# Designing a minibinder for a DUF1344 domain-containing protein

How does a binder grip a surface made largely of small, partly polar side chains? That is the problem posed by this site on a DUF1344 domain-containing protein from Hyphomicrobiales. Its strands and loops are rich in threonine, which offers both a hydroxyl for hydrogen bonding and a methyl for packing, and they also carry negatively charged aspartates.

Target sequence: MKKILATTVASLAFIGMAYAATVEGVVQSVDPATRTVTLQDGKSFVAPEGTSLDSLAAGAKVRLTVDDTTGAVTAIDKAS

Starting binder, 67 residues: SAIAATEETIRRLEAVQRTNNRILDELRRRGDDGVVVIRNLREQNRSIAPKLRVYRAALAALRAAAS

Predicted structure:
């Protein structure tokens, strides 16, 4: 496969590729009615479906998996 | 397929916008002035809008090439 051809194919695949990033943060507050979580650094996100909000107390350290295309959080793990 | 992957990406982007709009409506109805959450959801929607335009144009081009 020539580099030029592979670069063109990779560009098309990259446009359609989902990419996930990991972000760490400390919980400041949780709104259970809207399932929104605010972090101490001023960021907020919607908790993914199926995530227990009861374990996300203020001060909890969390590790977030973020869908880089949509910006949505897809997983929350506690980081002790 | 490229068409199917593009359709899925559009669907995911649209779903996030719908969720964000539902939450923004709930906060407005409650009279909650949660400035941080409102700002972040609006910023996310603003970031999604141009992505939707690009992916929708790509989908149309892919479908045209396949016909």
């Amino acid at each position: 496969m020539k580099k030029i051809l592979a670069t063109t194919v990779a560009s098309l695949a990259f446009i359609g590729m989902a990419y996930a990033a990991t972000v760490e943060g400390v919980v400041q507050s949780v709104d259970p009615a809207t399932r929104t979580v605010t972090l101490q650094d001023g960021k907020s996100f919607v908790a993914p479906e199926g995530t227990s909000l009861d374990s996300l107390a203020a001060g909890a350290k969390v590790r977030l998996t973020v869908d880089d295309t949509t910006g949505a959080v897809t997983a929350i793990d506690k980081a002790s | 397929s490229a068409i199917a992957a593009t359709e899925e990406t559009i669907r995911r982007l649209e779903a996030v916008q719908r969720t964000n709009n539902r939450i923004l409506d709930e906060l407005r109805r409650r009279g909650d002035d949660g400035v941080v959450v409102i700002r972040n959801l609006r910023e996310q929607n603003r970031s999604i809008a141009p992505k939707l335009r690009v992916y929708r144009a790509a989908l149309a081009a892919l479908r045209a090439a396949a016909s």

Everything said here about structures and binding comes from computational prediction rather than measurement.

The binder lays two helices against the site. Helix 1 runs from the target's D67–T70 stretch, past V46, to T34 and D31, while helix 2 meets target T36, S44 and the T69–G71 loop. Each round changes binder residues in the current lead, initially the starting design, and is judged against it.

## Round 1: I23Q

Q: After I23Q, is the binder predicted to bind more or less avidly?

A: Far less avidly, it seems. Binder I23, in helix 1, nestles against target T34, T36 and V46. With glutamine there, no reliable complex emerges. A polar amide is probably a poor partner for this patch of methyl groups. The starting design remains the lead.

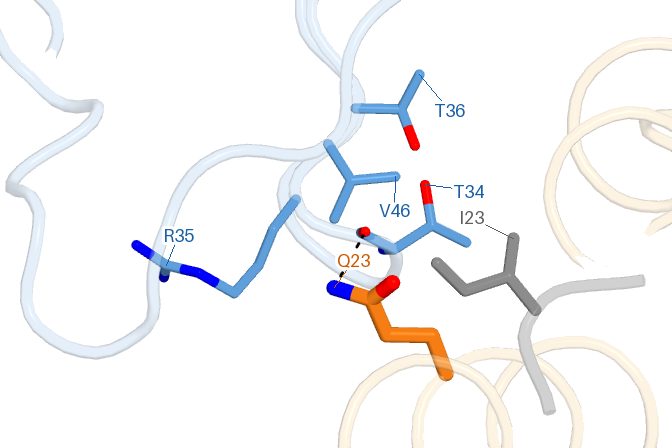
I23Q beside target T34, R35, T36 and V46, with the old side chain gray, the new one orange and target residues blue. Throughout, dashed lines are the polar contacts of just the one model drawn; the text goes by what most predictions agree on, which may be fewer bonds.

## Round 2: Q44Y/K51Y

Q: Is binding lost or gained with Q44Y/K51Y?

A: Lost, and by a wide predicted margin. Both positions lie in helix 2, where binder Q44 hydrogen-bonds to the backbone of target T70 and G71, and binder K51 to that of T69. The variant cannot be placed with confidence. Stiff tyrosines may be unable to reproduce those bonds, though either change could be responsible. Neither is kept.

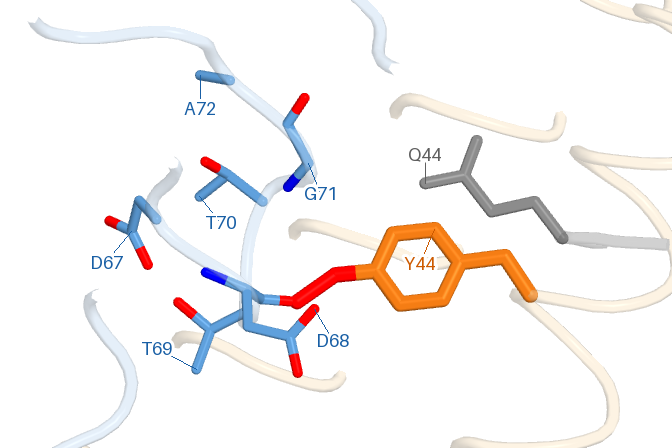
Q44Y beside the target's D67–A72 stretch.

## Round 3: R12Y/V36F/L41A

Q: R12Y/V36F/L41A: good idea or bad idea for binding?

A: Bad idea; predicted affinity drops sharply. Binder R12, in helix 1, forms a salt bridge with target D67. In helix 2, V36 grazes target T38, G42 and S44, and L41 grazes target V46. The variant removes a charge, adds a bulky ring and trims a leucine all at once, and it yields no dependable model to separate their effects. The lead stands.

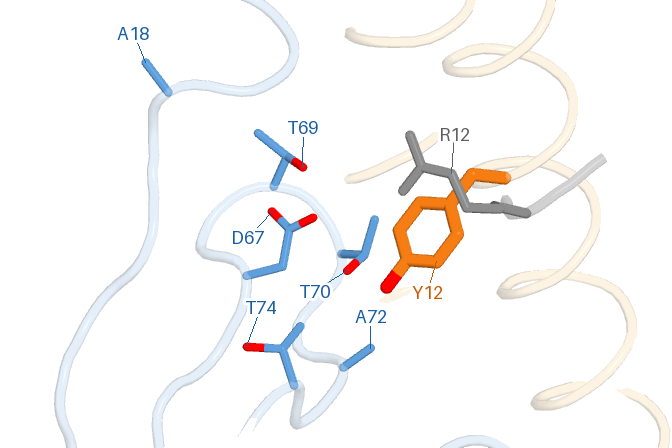
R12Y near target D67, T69, T70 and A72.

## Round 4: L13I/K51P

Q: Does L13I/K51P help or hurt binding?

A: It hurts predicted binding badly. At binder position 13, in helix 1, isoleucine rests on target T69 and T70 just as leucine does. P51, however, loses lysine's hydrogen bond to the target T69 backbone and makes no lasting contact. Proline also tends to kink helices, so it is the likelier, though unproven, cause. Both changes are dropped.

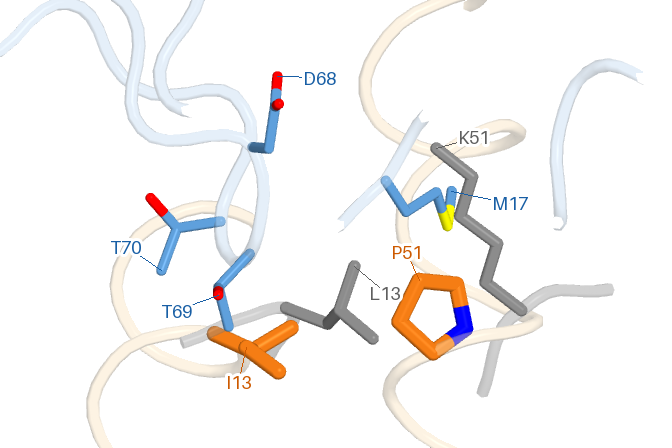
L13I and K51P with target M17, D68, T69 and T70.

## Round 5: R12Q/N20R

Q: For R12Q/N20R, in which direction, if any, does binding move?

A: In neither; predicted binding stays about level. Binder Q12 gives up the salt bridge and only brushes target D67 and T70. Position 20, in helix 1, goes from skimming target V46 to hydrogen-bonding with the backbone of target T70 and G71. Binder Q44 releases that same backbone and bonds to the backbone of target S44, as does binder N40, which also packs against target K43. Gains plausibly offset losses, so the salt bridge appears dispensable in this setting. The lead is unchanged.

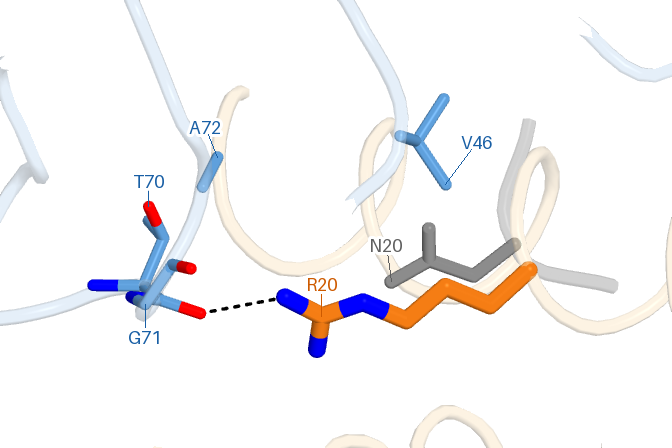
N20R with target V46, T70, G71 and A72.

## Round 6: L27H

Q: What is the likely effect of L27H?

A: Likely a large loss in binding. Binder L27, in helix 1, has only glancing contact with target D31 and T34. Histidine packs against that threonine, but binder I23 loses its contact with target T36. The ring may gain a peripheral contact by disturbing a more valuable one. Leucine stays.

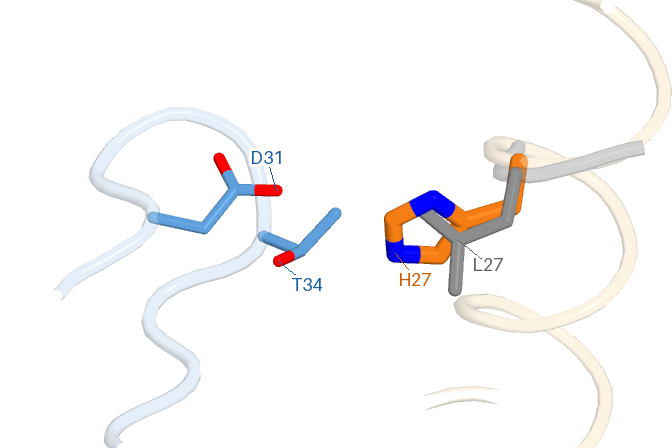
L27H next to target D31 and T34.

## Round 7: I23S/V37A

Q: After I23S/V37A, is the target bound more or less avidly?

A: Much less avidly, the prediction suggests. Binder S23 hydrogen-bonds to the backbone of target T34 but gives up isoleucine's packing. In helix 2, V37 leans on target T36, whereas A37 scarcely reaches it.

Elsewhere, binder V16 gains target A72, and binder T19 and L41 gain target V46, while binder L13 loses target T69 and binder Q44 loses its bond to target T70. These rearrangements apparently cannot repay the loss of nonpolar cover over target T36. The variant is set aside.

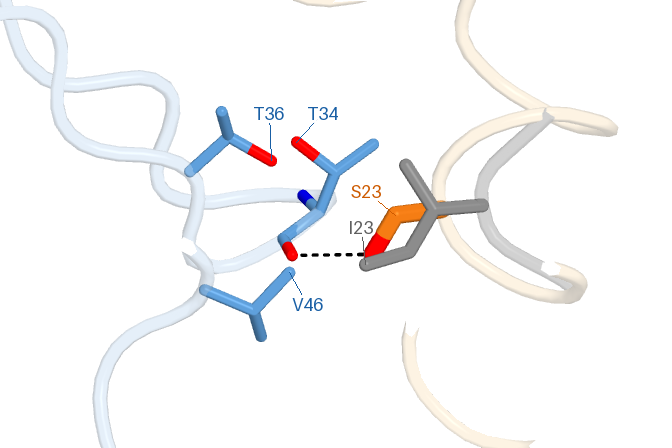
I23S facing target T34, T36 and V46.

## Round 8: N20F/V36A

Q: Is binding lost or gained with N20F/V36A?

A: Lost; predicted binding declines. Binder F20 packs on target V46, which asparagine only skims, while binder A36 falls out of contact. Binder Q44 gains a bond to the target S44 backbone, but binder I23 and V37 both leave target T36, and binder L13 leaves target T69. The ring may suit valine locally while shifting the helices off their other partners, although V36A could contribute. Neither change is retained.

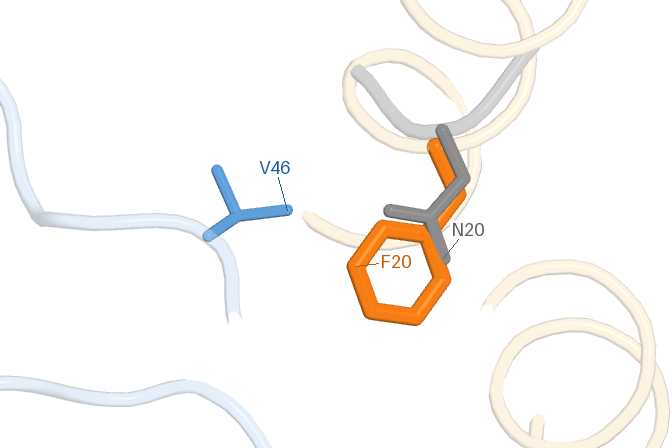
N20F beside target V46.

## Round 9: K51S

Q: K51S: good idea or bad idea for binding?

A: Bad idea; computed binding falls steeply. Binder K51's hydrogen bond to the target T69 backbone has no visible replacement, since no trustworthy complex is found. Serine can donate a hydrogen bond but is probably too short here. Together with the tyrosine and proline variants, this single change suggests that lysine's long, flexible, charged arm matters. K51 stays.

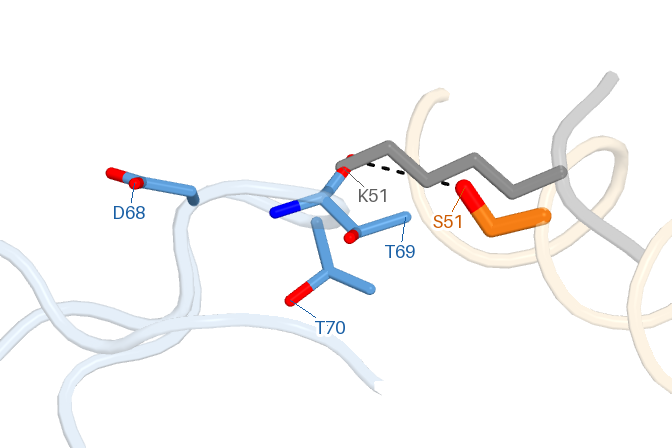
K51S near target D68, T69 and T70.

## Round 10: R12W/I23Y/V37T

Q: Does R12W/I23Y/V37T help or hurt binding?

A: It hurts predicted binding severely. The changes remove the charge that pairs with target D67, put a large ring where isoleucine fits among target T34, T36 and V46, and swap a methyl for a hydroxyl in the valine that meets target T36. No convincing binding arrangement results. Blame cannot be divided, though the outcome fits a preference for compact, nonpolar groups around target T36. The lead is unaltered.

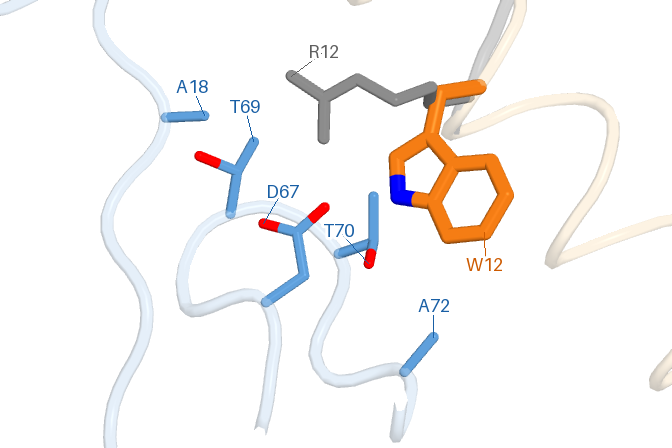
R12W, with the variant overlaid on the earlier design's pose, near target D67, T69, T70 and A72.

## Round 11: T19R/Y55F

Q: For T19R/Y55F, in which direction, if any, does binding move?

A: Upward: predicted binding improves. In helix 1, binder T19 hardly reaches target V46, whereas R19 packs against it, plausibly through arginine's long hydrocarbon stem. Binder V16 also gains contact with target A72.

In helix 2, binder Y55 hydrogen-bonds to the backbone of target I15 and packs on target I15 and T69. F55 lacks the hydroxyl and merely grazes that threonine. The contacts point toward R19 as the source of the gain, but neither change is tested alone. Both enter the new lead.

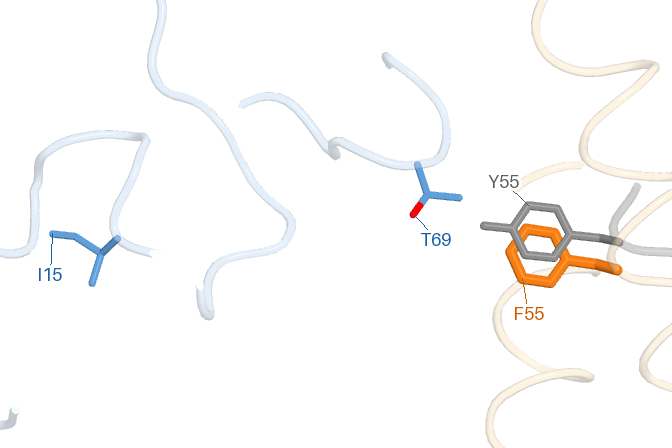
Y55F with target I15 and T69.

## Round 12: R12K/V16L

Q: What is the likely effect of R12K/V16L?

A: Likely a loss in binding. Binder K12 keeps the positive charge but not the salt bridge, making only faint contact with target D67 and T70. Lysine lacks arginine's reach and broad bonding head. In helix 1, binder L16 covers target T70 and A72 as valine does, while binder L13 slips off target T69. Unlike round 5, no new bond makes up for the losses. The current lead stands.

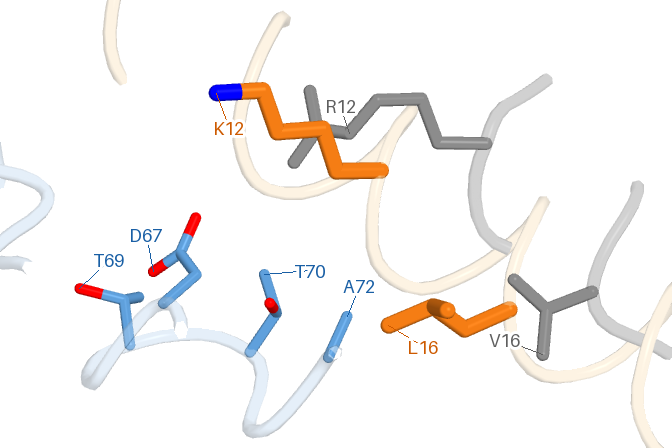
V16L and R12K with target D67, T69, T70 and A72.

## Round 13: R19A/E26Q/V36I

Q: After R19A/E26Q/V36I, is the target bound more or less avidly?

A: Far less avidly, according to the prediction. Binder A19 no longer reaches target V46. Binder Q26, in helix 1, packs on target T34 as glutamate does, and binder I36 stays as marginal as valine beside target G42 and S44. Binder F55 picks up target G16, but binder V16 loses target A72. Removing arginine's stem is the most visible cost, though it is not isolated. None of these changes is kept.

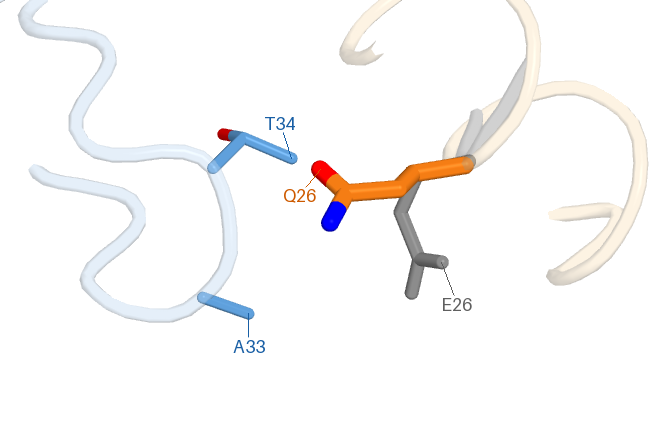
E26Q beside target A33 and T34, with the old binder overlaid on the new pose.

## Round 14: R12T/R19F/R30K

Q: Is binding lost or gained with R12T/R19F/R30K?

A: Lost; the predicted decline is large. Binder R12 and R30 secure helix 1 through salt bridges to target D67 and D31, with R19 on target V46 between them. Threonine has no charge, phenylalanine is rigid and lysine is shorter than arginine. The variant finds no credible position on the target, perhaps because the helix is loosened all along its length. The arginines remain.

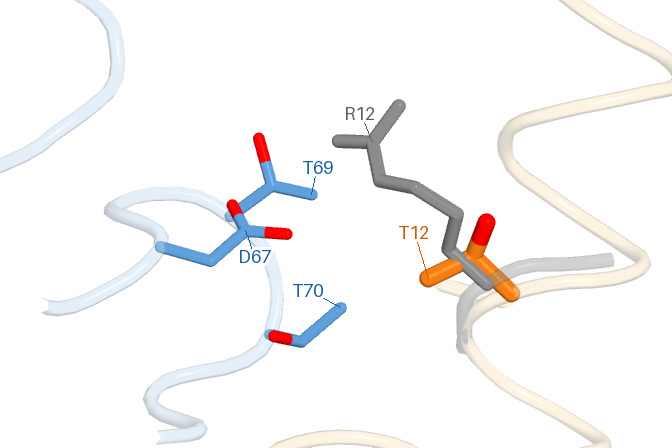
R12T, with the variant overlaid on the earlier design's pose, near target D67, T69 and T70.

## Round 15: L13H/I48M/F55M

Q: L13H/I48M/F55M: good idea or bad idea for binding?

A: Bad idea; modelled affinity plunges. Binder H13 keeps leucine's packing on target T69 and T70 and adds a hydrogen bond to the T69 backbone. In helix 2, M48 packs on target T70, which isoleucine only brushes, and M55 trades a light touch on target T69 for packing on target I15. These richer contacts do not explain the loss. The current lead is retained.

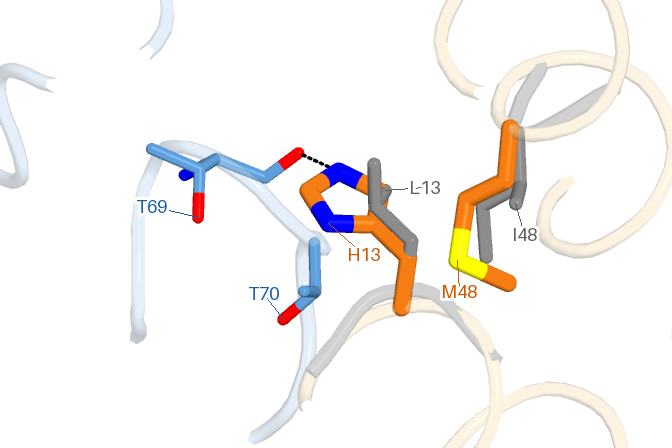
L13H and I48M with target T69 and T70, with the old binder overlaid on the new pose.

## Round 16: Q44H

Q: Does Q44H help or hurt binding?

A: It helps predicted binding. In the current lead, binder Q44 hydrogen-bonds to the backbone of target G71. Histidine bonds to the backbone of target T70 instead and packs against G71, while binder K51 gains a bond to the target D68 backbone. Glycine has no side chain in the way, so a small polar ring can plausibly lie close and still hydrogen-bond. The tyrosine of round 2 may be too large, although K51Y clouds that comparison. Q44H joins the lead.

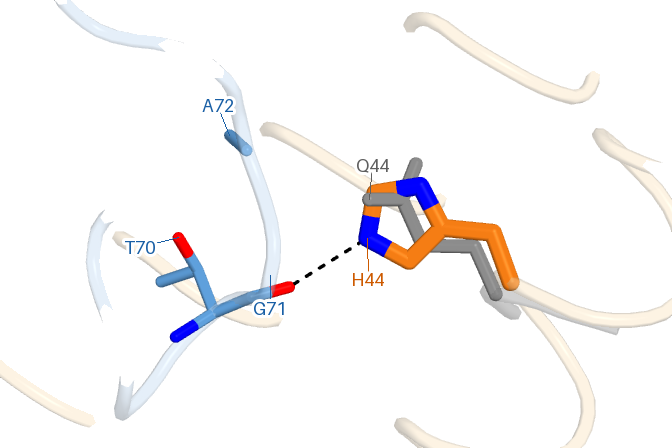
Q44H with target T70, G71 and A72.

## Round 17: A2E/E26I/G34N

Q: For A2E/E26I/G34N, in which direction, if any, does binding move?

A: Upward: computed binding strengthens. At the start of helix 1, binder E2 packs against target F14, where alanine has no stable contact. Binder E26 only grazes target T34 in the current lead, whereas I26 packs on it, a natural match for threonine's methyl. Binder position 34, in the connecting loop, has no regular target contact as either glycine or asparagine. Individual contributions are unresolved, and all three changes are carried forward.

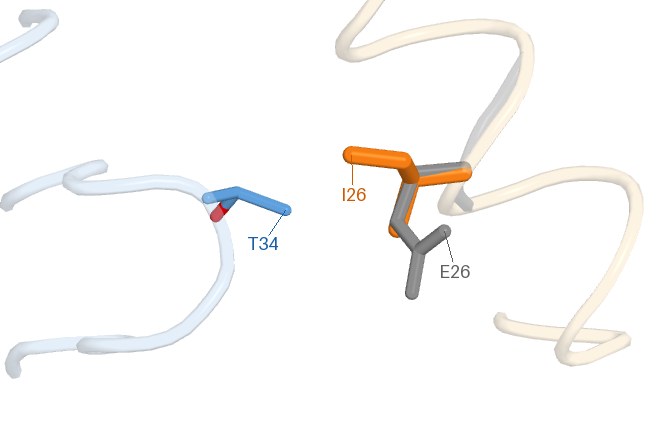
E26I beside target T34, with the old binder overlaid on the new pose.

## The resulting design

The best design overall carries A2E/T19R/E26I/G34N/Q44H/Y55F. It is predicted to bind far better than the starting design, and its interface is modelled with confidence.

Final sequence: SEIAATEETIRRLEAVQRRNNRILDILRRRGDDNVVVIRNLREHNRSIAPKLRVFRAALAALRAAAS

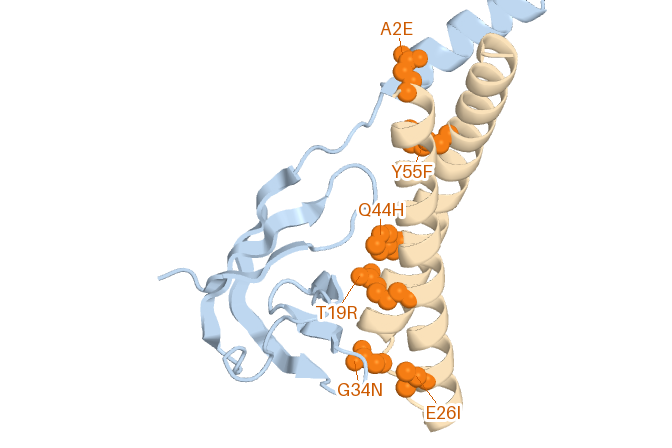
The whole final complex, with the target pale blue, the binder pale orange and the side chains that differ from the start as orange spheres.

## What this target wants from a binder

The predictions favor compact, nonpolar cover for the patch formed by target T34, T36 and V46. Binder I23 is central, supported by V37, I26 and the long stem of R19. Binder L13 and V16 give similar cover to target T70.

At the target's D68–A72 loop, they favor side chains that both pack and hydrogen-bond to backbone: a small polar ring at binder 44 and a long lysine at 51. Binder N40 does the same at target S44. Arginines at binder 12 and 30 pair with target D67 and D31, although the former can be traded when other bonds appear. Binder E2 extends the interface to target F14, and binder D32 sits near target D31, a possible repulsion that remains untested.

The predictions argue against polar or bulky replacements for binder I23, histidine at 27, and shortening or stiffening K51. Above all, they disfavor gaining a local contact at the cost of the packing on target T36.